Researcher: The target is arsenate reductase from Pseudomonadota: MSLVIYHNPRCSKSRATLALLQEKGHTPQVIEYLKEPLENSTILELARKLGVPVADMIRKTETPYQALGLASADESTLTCAICENPILLQRPIVATDKRAVIGRPPENVLSII

The starting minibinder is: QSALERIREGIEKLAKNPEIKALLMRVLDELIASGKYSDGEIAREMMRAMHDNGIAYAEGMEDFSDLLSDVILEEEQ

Folding the sequences together gives this model.
Amino acid sequence: MSLVIYHNPRCSKSRATLALLQEKGHTPQVIEYLKEPLENSTILELARKLGVPVADMIRKTETPYQALGLASADESTLTCAICENPILLQRPIVATDKRAVIGRPPENVLSII
Amino acid sequence: QSALERIREGIEKLAKNPEIKALLMRVLDELIASGKYSDGEIAREMMRAMHDNGIAYAEGMEDFSDLLSDVILEEEQ
């Protein structure tokens, strides 16, 4: 099983999610999206795997969300905003070839492994 | 435990840098003293202060932002 985690090592929920995957015998590919921001196509692919609109992948309490007026933005604008302001991305996201979940709580990842 | 108590404990626990801790405590105290903000609004203003002061990515601040996010979402219901 090919497994990827979009990881923030400074976030305790992201660390707990990775630890849980490792405890269950997995070695996911780790992507630190704050260092290497995701491309638009990756964000759209993750939305499809999560089964949610791009808006539901966004941390709406982060300052750029309000400052950029994203509550009324279309999907193209939201996707670009995540690329340019990666702090907006909800974390962690764990993905297989076909599905993804947000590890909040971390135990949610158990549904896709 | 009240929202303001959670925020204050979060600063004590998560702000590892003493200069950042002092800044966040001062901002919190000023917001409370102003009498202008609900608890959720205080949490939003603290998020803004972290961003404006360039400390949002400092050690412990990603977890503190999660705490503030939880307060905002709970209080705005």
């Amino acid at each position: 099983m090919s497994l990827v985690i979009y990881h923030n090592p400074r976030c305790s929920k992201s660390r707990a999610t990775l630890a849980l995957l490792q405890e269950k015998g997995h070695t996911p590919q780790v992507i630190e999206y704050l260092k290497e921001p995701l491309e638009n196509s990756t964000i759209l692919e993750l939305a499809r795997k999560l089964g949610v609109p791009v808006a539901d992948m966004i941390r709406k309490t982060e300052t750029p969300y309000q400052a950029l007026g994203l509550a009324s933005a279309d999907e193209s604008t939201l996707t670009c905003a995540i690329c340019e302001n990666p702090i907006l991305l909800q974390r962690p996201i764990v993905a297989t070839d076909k599905r993804a979940v947000i590890g909040r709580p971390p135990e949610n990842v158990l549904s896709i492994i | 435990q009240s929202a303001l108590e959670r925020i204050r404990e979060g600063i004590e626990k998560l702000a590892k840098n003493p200069e950042i801790k002092a800044l966040l405590m001062r901002v919190l105290d000023e917001l409370i003293a102003s009498g202008k903000y609900s608890d959720g609004e205080i949490a939003r203003e603290m998020m803004r202060a972290m961003h404006d002061n360039g400390i949002a990515y400092a050690e412990g601040m990603e977890d503190f932002s999660d705490l503030l996010s939880d307060v905002i979402l709970e209080e705005e219901q």

Modeller: All structures here are computer models, and binding effects are predicted from them rather than measured.

Researcher: The first mutant changes D to Y at binder position 63 and D to Q at position 66, both in helix 4. D63 rests against target S12 and hydrogen-bonds to its backbone and side chain, while D66 forms salt bridges with target R59, R91 and R104. Do these mutations make a better binder?

Modeller: No, a far worse one is predicted, with no reliable bound arrangement. Removing negative charge beside an arginine-rich surface probably hurts, but this mutant cannot separate the two effects.

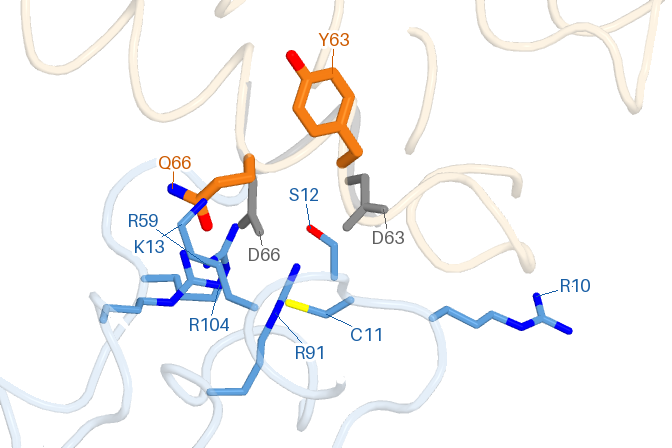
D63Y and D66Q on the parent's pose near target R10, C11, S12, K13, R59, R91 and R104, with old side chains gray, new ones orange and target residues blue. Throughout, dashed lines are the polar contacts of just the one model drawn; the text counts only contacts that most of the models share.

Researcher: Next come R to D at position 44, in helix 3, and D to L at position 63. R44 only grazes target K60 and T61, while D63 bonds to target S12. Is binding diminished?

Modeller: Yes, predicted binding is greatly diminished, and the binder's placement is uncertain. Leucine's side chain cannot hydrogen-bond to S12, although the charge reversal at 44 may also contribute. The starting design remains the parent sequence.

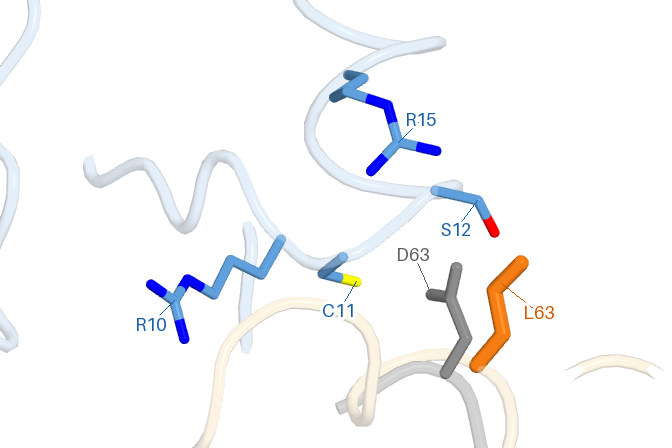
D63L overlaid on the parent's pose, beside target R10, C11, S12 and R15.

Researcher: Take A to E at position 33, in helix 2, with H to W at position 51, in helix 3. A33 has no lasting target contact, and H51 lies against target T63. Is this predicted to improve on the parent sequence?

Modeller: Yes, it is an improvement, and both mutations carry forward. W51 keeps target T63 and also reaches P64 and I87, while E33 makes no steady contact. The broad tryptophan ring plausibly covers more of this largely nonpolar patch, though its effect is not isolated.

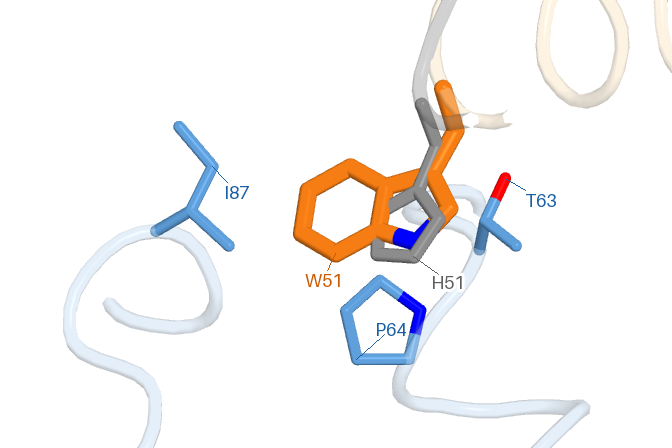
H51W with target T63, P64 and I87.

Researcher: Now W to L at position 51 and D to S at position 63, replacing the ring on that patch and the aspartate on target S12. Verdict?

Modeller: Strongly detrimental in the prediction, with no trustworthy pose. Leucine offers less surface, and serine is short and uncharged, so either could be responsible.

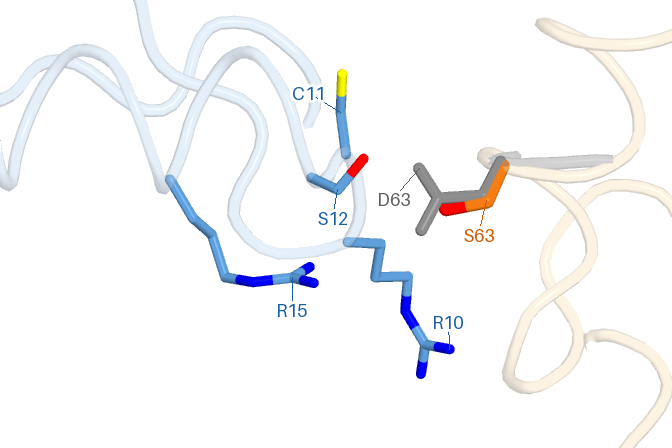
D63S placed on the parent's pose, with target R10, C11, S12 and R15.

Researcher: D to E at position 63, alone, alters the side chain bonded to target S12. Would this mutant be preferred over the parent sequence?

Modeller: No, the parent is expected to bind far better, and the mutant finds no convincing fit. Glutamate keeps the charge but is one carbon longer, which suggests that the S12 hydrogen bonds demand precise reach.

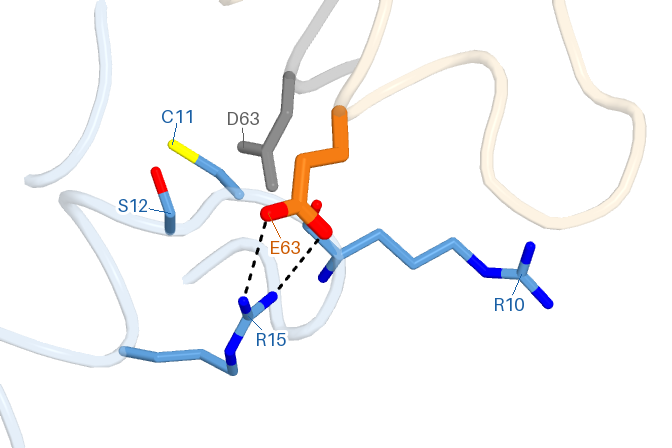
D63E beside target R10, C11, S12 and R15.

Researcher: In helix 4, binder I72 packs against target T61. Does I to S at position 72 make a better binder?

Modeller: No, it is modelled as far worse, and its contacts cannot be assigned reliably. A small polar serine probably loses the nonpolar packing on T61, and may also support the binder's helix less well.

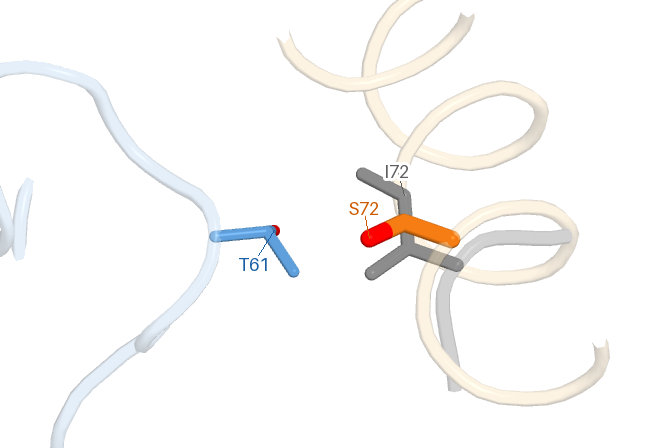
I72S with target T61.

Researcher: I to L at position 55 changes a binder loop residue with no consistent target contact. Is binding diminished?

Modeller: No, it is predicted to be enhanced, and this mutant becomes the parent sequence. L55 has no consistent target contact either, so the contacts do not explain the gain.

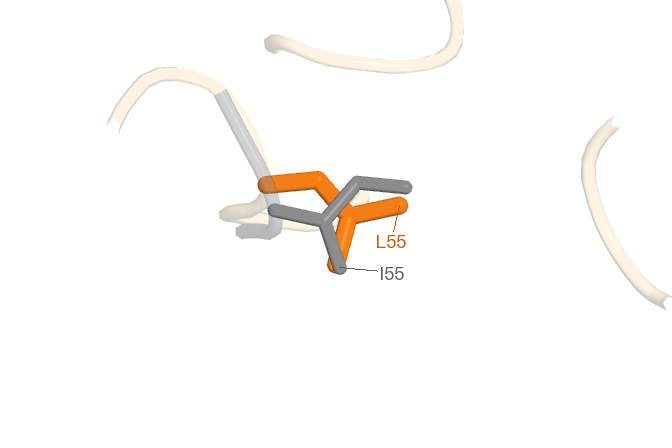
I55L, with no target residue near enough to be drawn.

Researcher: Consider D to L at position 63 by itself, again replacing the partner of target S12. Is that predicted to be an improvement?

Modeller: No, a large step backward, without a dependable pose. This mutation is therefore damaging even with binder R44 intact. Leucine branches much as aspartate does, so the missing carboxylate is the likely cause.

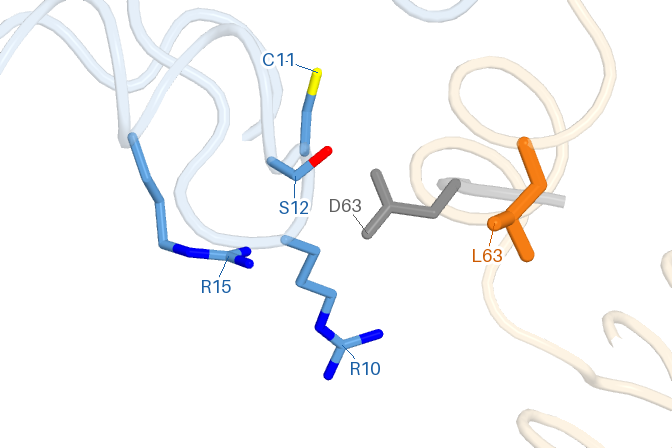
D63L superimposed on the parent's pose, near target R10, C11, S12 and R15.

Researcher: In the current parent, binder E62 in helix 4 hydrogen-bonds to target N8, and meets target R91 through a salt bridge and a backbone hydrogen bond. Verdict on E to M at position 62?

Modeller: Beneficial, as computed, and M62 joins the parent sequence. The N8 bond and the salt bridge go, but the backbone bond stays and methionine packs along target R10 and R91. Binder S65 also gains a hydrogen bond to R91. Arginine has a hydrocarbon stem beneath its charged tip, and packing there, together with the new bond, may outweigh the losses.

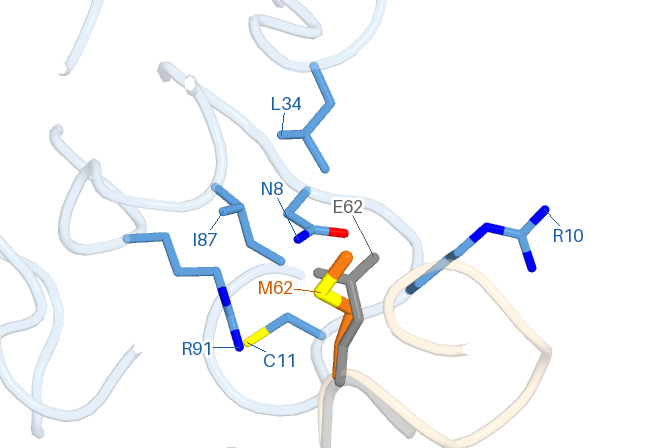
E62M among target N8, R10, C11, L34, I87 and R91.

Researcher: In the binder's loop, take A to V at position 56 and Y to F at position 57. A56 just brushes target I87. Y57 sits against target L34 and I87, with a backbone hydrogen bond to R10. Would this mutant be preferred?

Modeller: No, neither it nor the parent is predicted to bind better, so the parent stays. V56 and binder M62 now pack on I87. F57 keeps the backbone bond but loses its packing, and binder S65 loses its bond to target R91. The gains and losses may cancel.

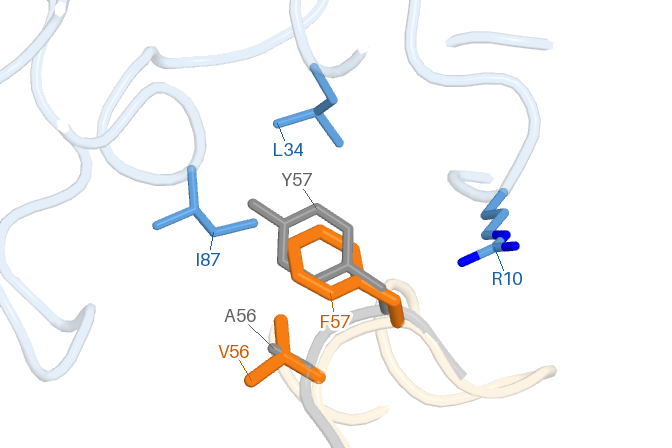
A56V and Y57F with target R10, L34 and I87.

Researcher: Next are W to V at position 51 and D to T at position 63. W51 covers target T63, P64 and I87, and binder D63 bonds to target S12. Does this make a better binder?

Modeller: No, a much worse one by prediction, with no credible placement. Both new residues branch close to the backbone, which helices tend to disfavor, and the ring and carboxylate are gone. Their shares of the loss are unknown.

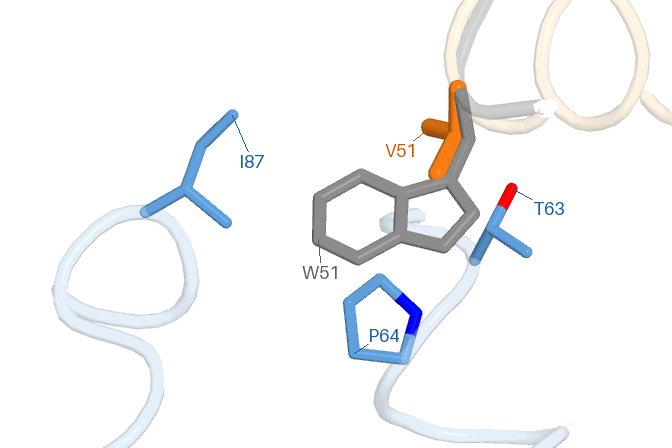
W51V laid onto the parent's pose, with target T63, P64 and I87.

Researcher: L to T at position 73 changes a helix 4 residue resting on target T61. Is binding diminished?

Modeller: No, modelled binding is essentially undiminished, though the mutation is not kept. T73 makes no persistent target contact, suggesting that this packing is more dispensable than that of neighboring I72.

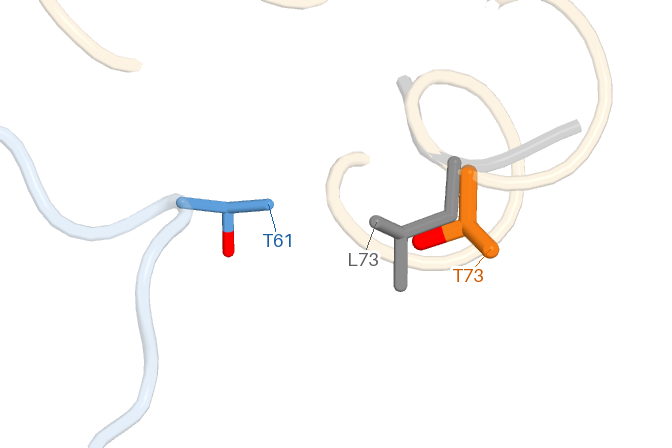
L73T beside target T61.

Researcher: D to Q at position 66, now alone, replaces the aspartate that pairs with target R59, R91 and R104. Is it predicted to improve on the parent sequence?

Modeller: No, it is a major step backward, and no clear binding mode emerges. Glutamine can hydrogen-bond but is neutral and longer, so this arginine cluster probably needs a well-placed negative charge.

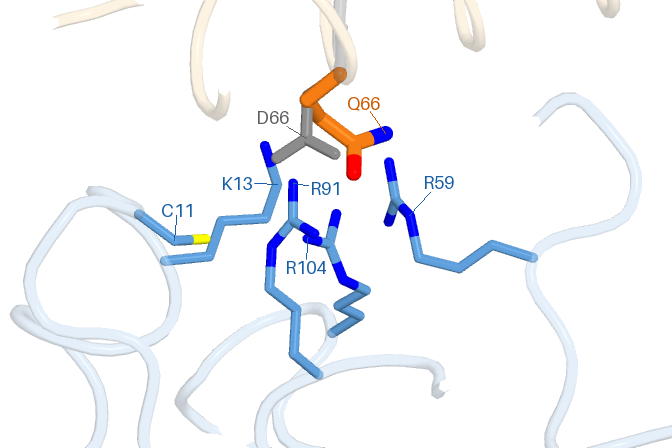
D66Q on the parent's pose, among target C11, K13, R59, R91 and R104.

Researcher: Binder R48, in helix 3, only skims target T63 and Q66 in this parent. Verdict on R to T at position 48?

Modeller: Neutral in the prediction, so R48 stays. T48 skims only T63, and binder M62 picks up packing on target I87. Such marginal contacts apparently leave little to lose.

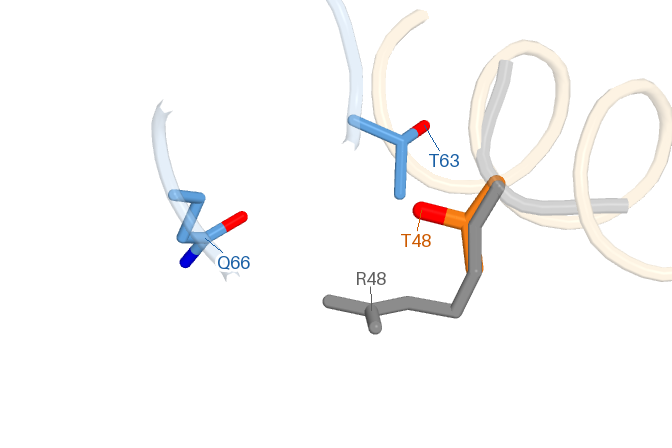
R48T with target T63 and Q66.

Researcher: M to S at position 47, also in helix 3, replaces a residue that packs against target T61 and E62 and makes a backbone hydrogen bond to target T63. Would this mutant be preferred?

Modeller: No, the two are expected to bind about equally, and M47 is retained. S47 loses the packing but keeps the backbone bond, while binder M62 gains contact with target I87. The backbone may matter more here than the side chain.

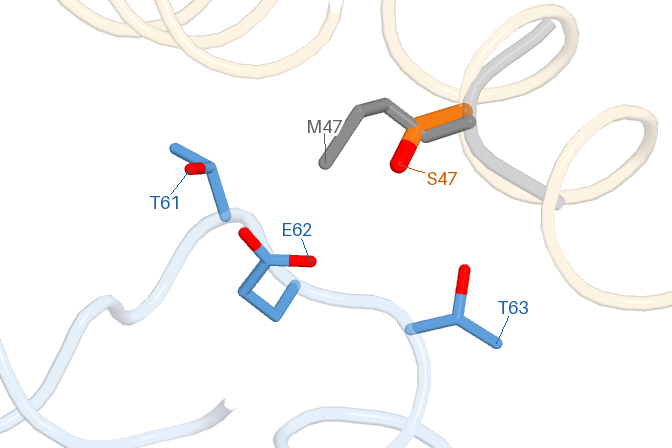
M47S with target T61, E62 and T63.

Researcher: W to Q at position 51 replaces the ring lying across target T63, P64 and I87. Does it make a better binder?

Modeller: No, a worse one is predicted. Q51 touches only T63, and binder M62 trades packing on target R91 for I87. Histidine also reached only T63, which supports the inference that tryptophan helps by covering the wider patch.

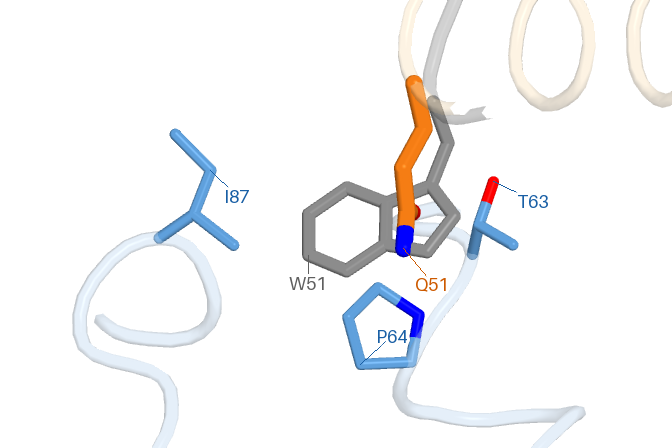
W51Q beside target T63, P64 and I87.

Researcher: Which design is best overall?

Modeller: The one with A to E at position 33, H to W at position 51, I to L at position 55 and E to M at position 62. It is predicted to bind far better than the start, with a confidently modelled interface. Its sequence is: QSALERIREGIEKLAKNPEIKALLMRVLDELIESGKYSDGEIAREMMRAMWDNGLAYAEGMMDFSDLLSDVILEEEQ

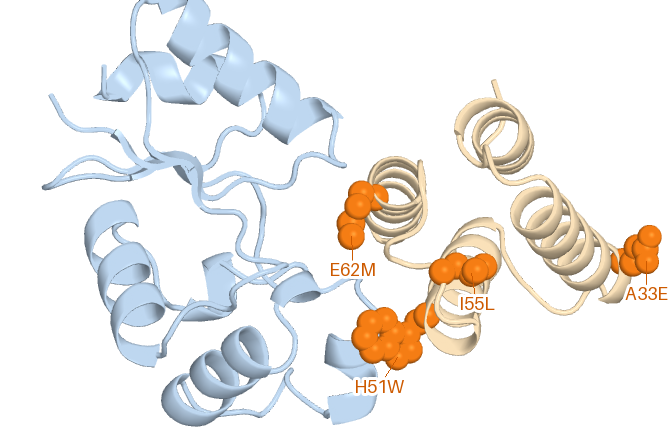
The final complex, with the target pale blue, the binder pale orange and side chains that differ from the start as orange spheres.

Researcher: What does this target want from a binder?

Modeller: The predictions favor aspartate at binder position 63, for target S12, and at 66, for target R59, R91 and R104. Around these they favor nonpolar packing: a broad aromatic ring at 51 over target T63, P64 and I87, methionine at 62 along target R10 and R91, and isoleucine at 72 on target T61. Leucine is preferred at 55, for unclear reasons.

Backbone hydrogen bonds from binder positions 47, 57 and 62 add to the modelled interface, as do bonds from binder S65 to target R91 and binder S69 to target T61. Positions 47, 48 and 73 each tolerate the smaller polar residue tried. The predictions argue against replacing D63, even with glutamate, neutralizing D66, or putting smaller polar side chains at 51 or 72.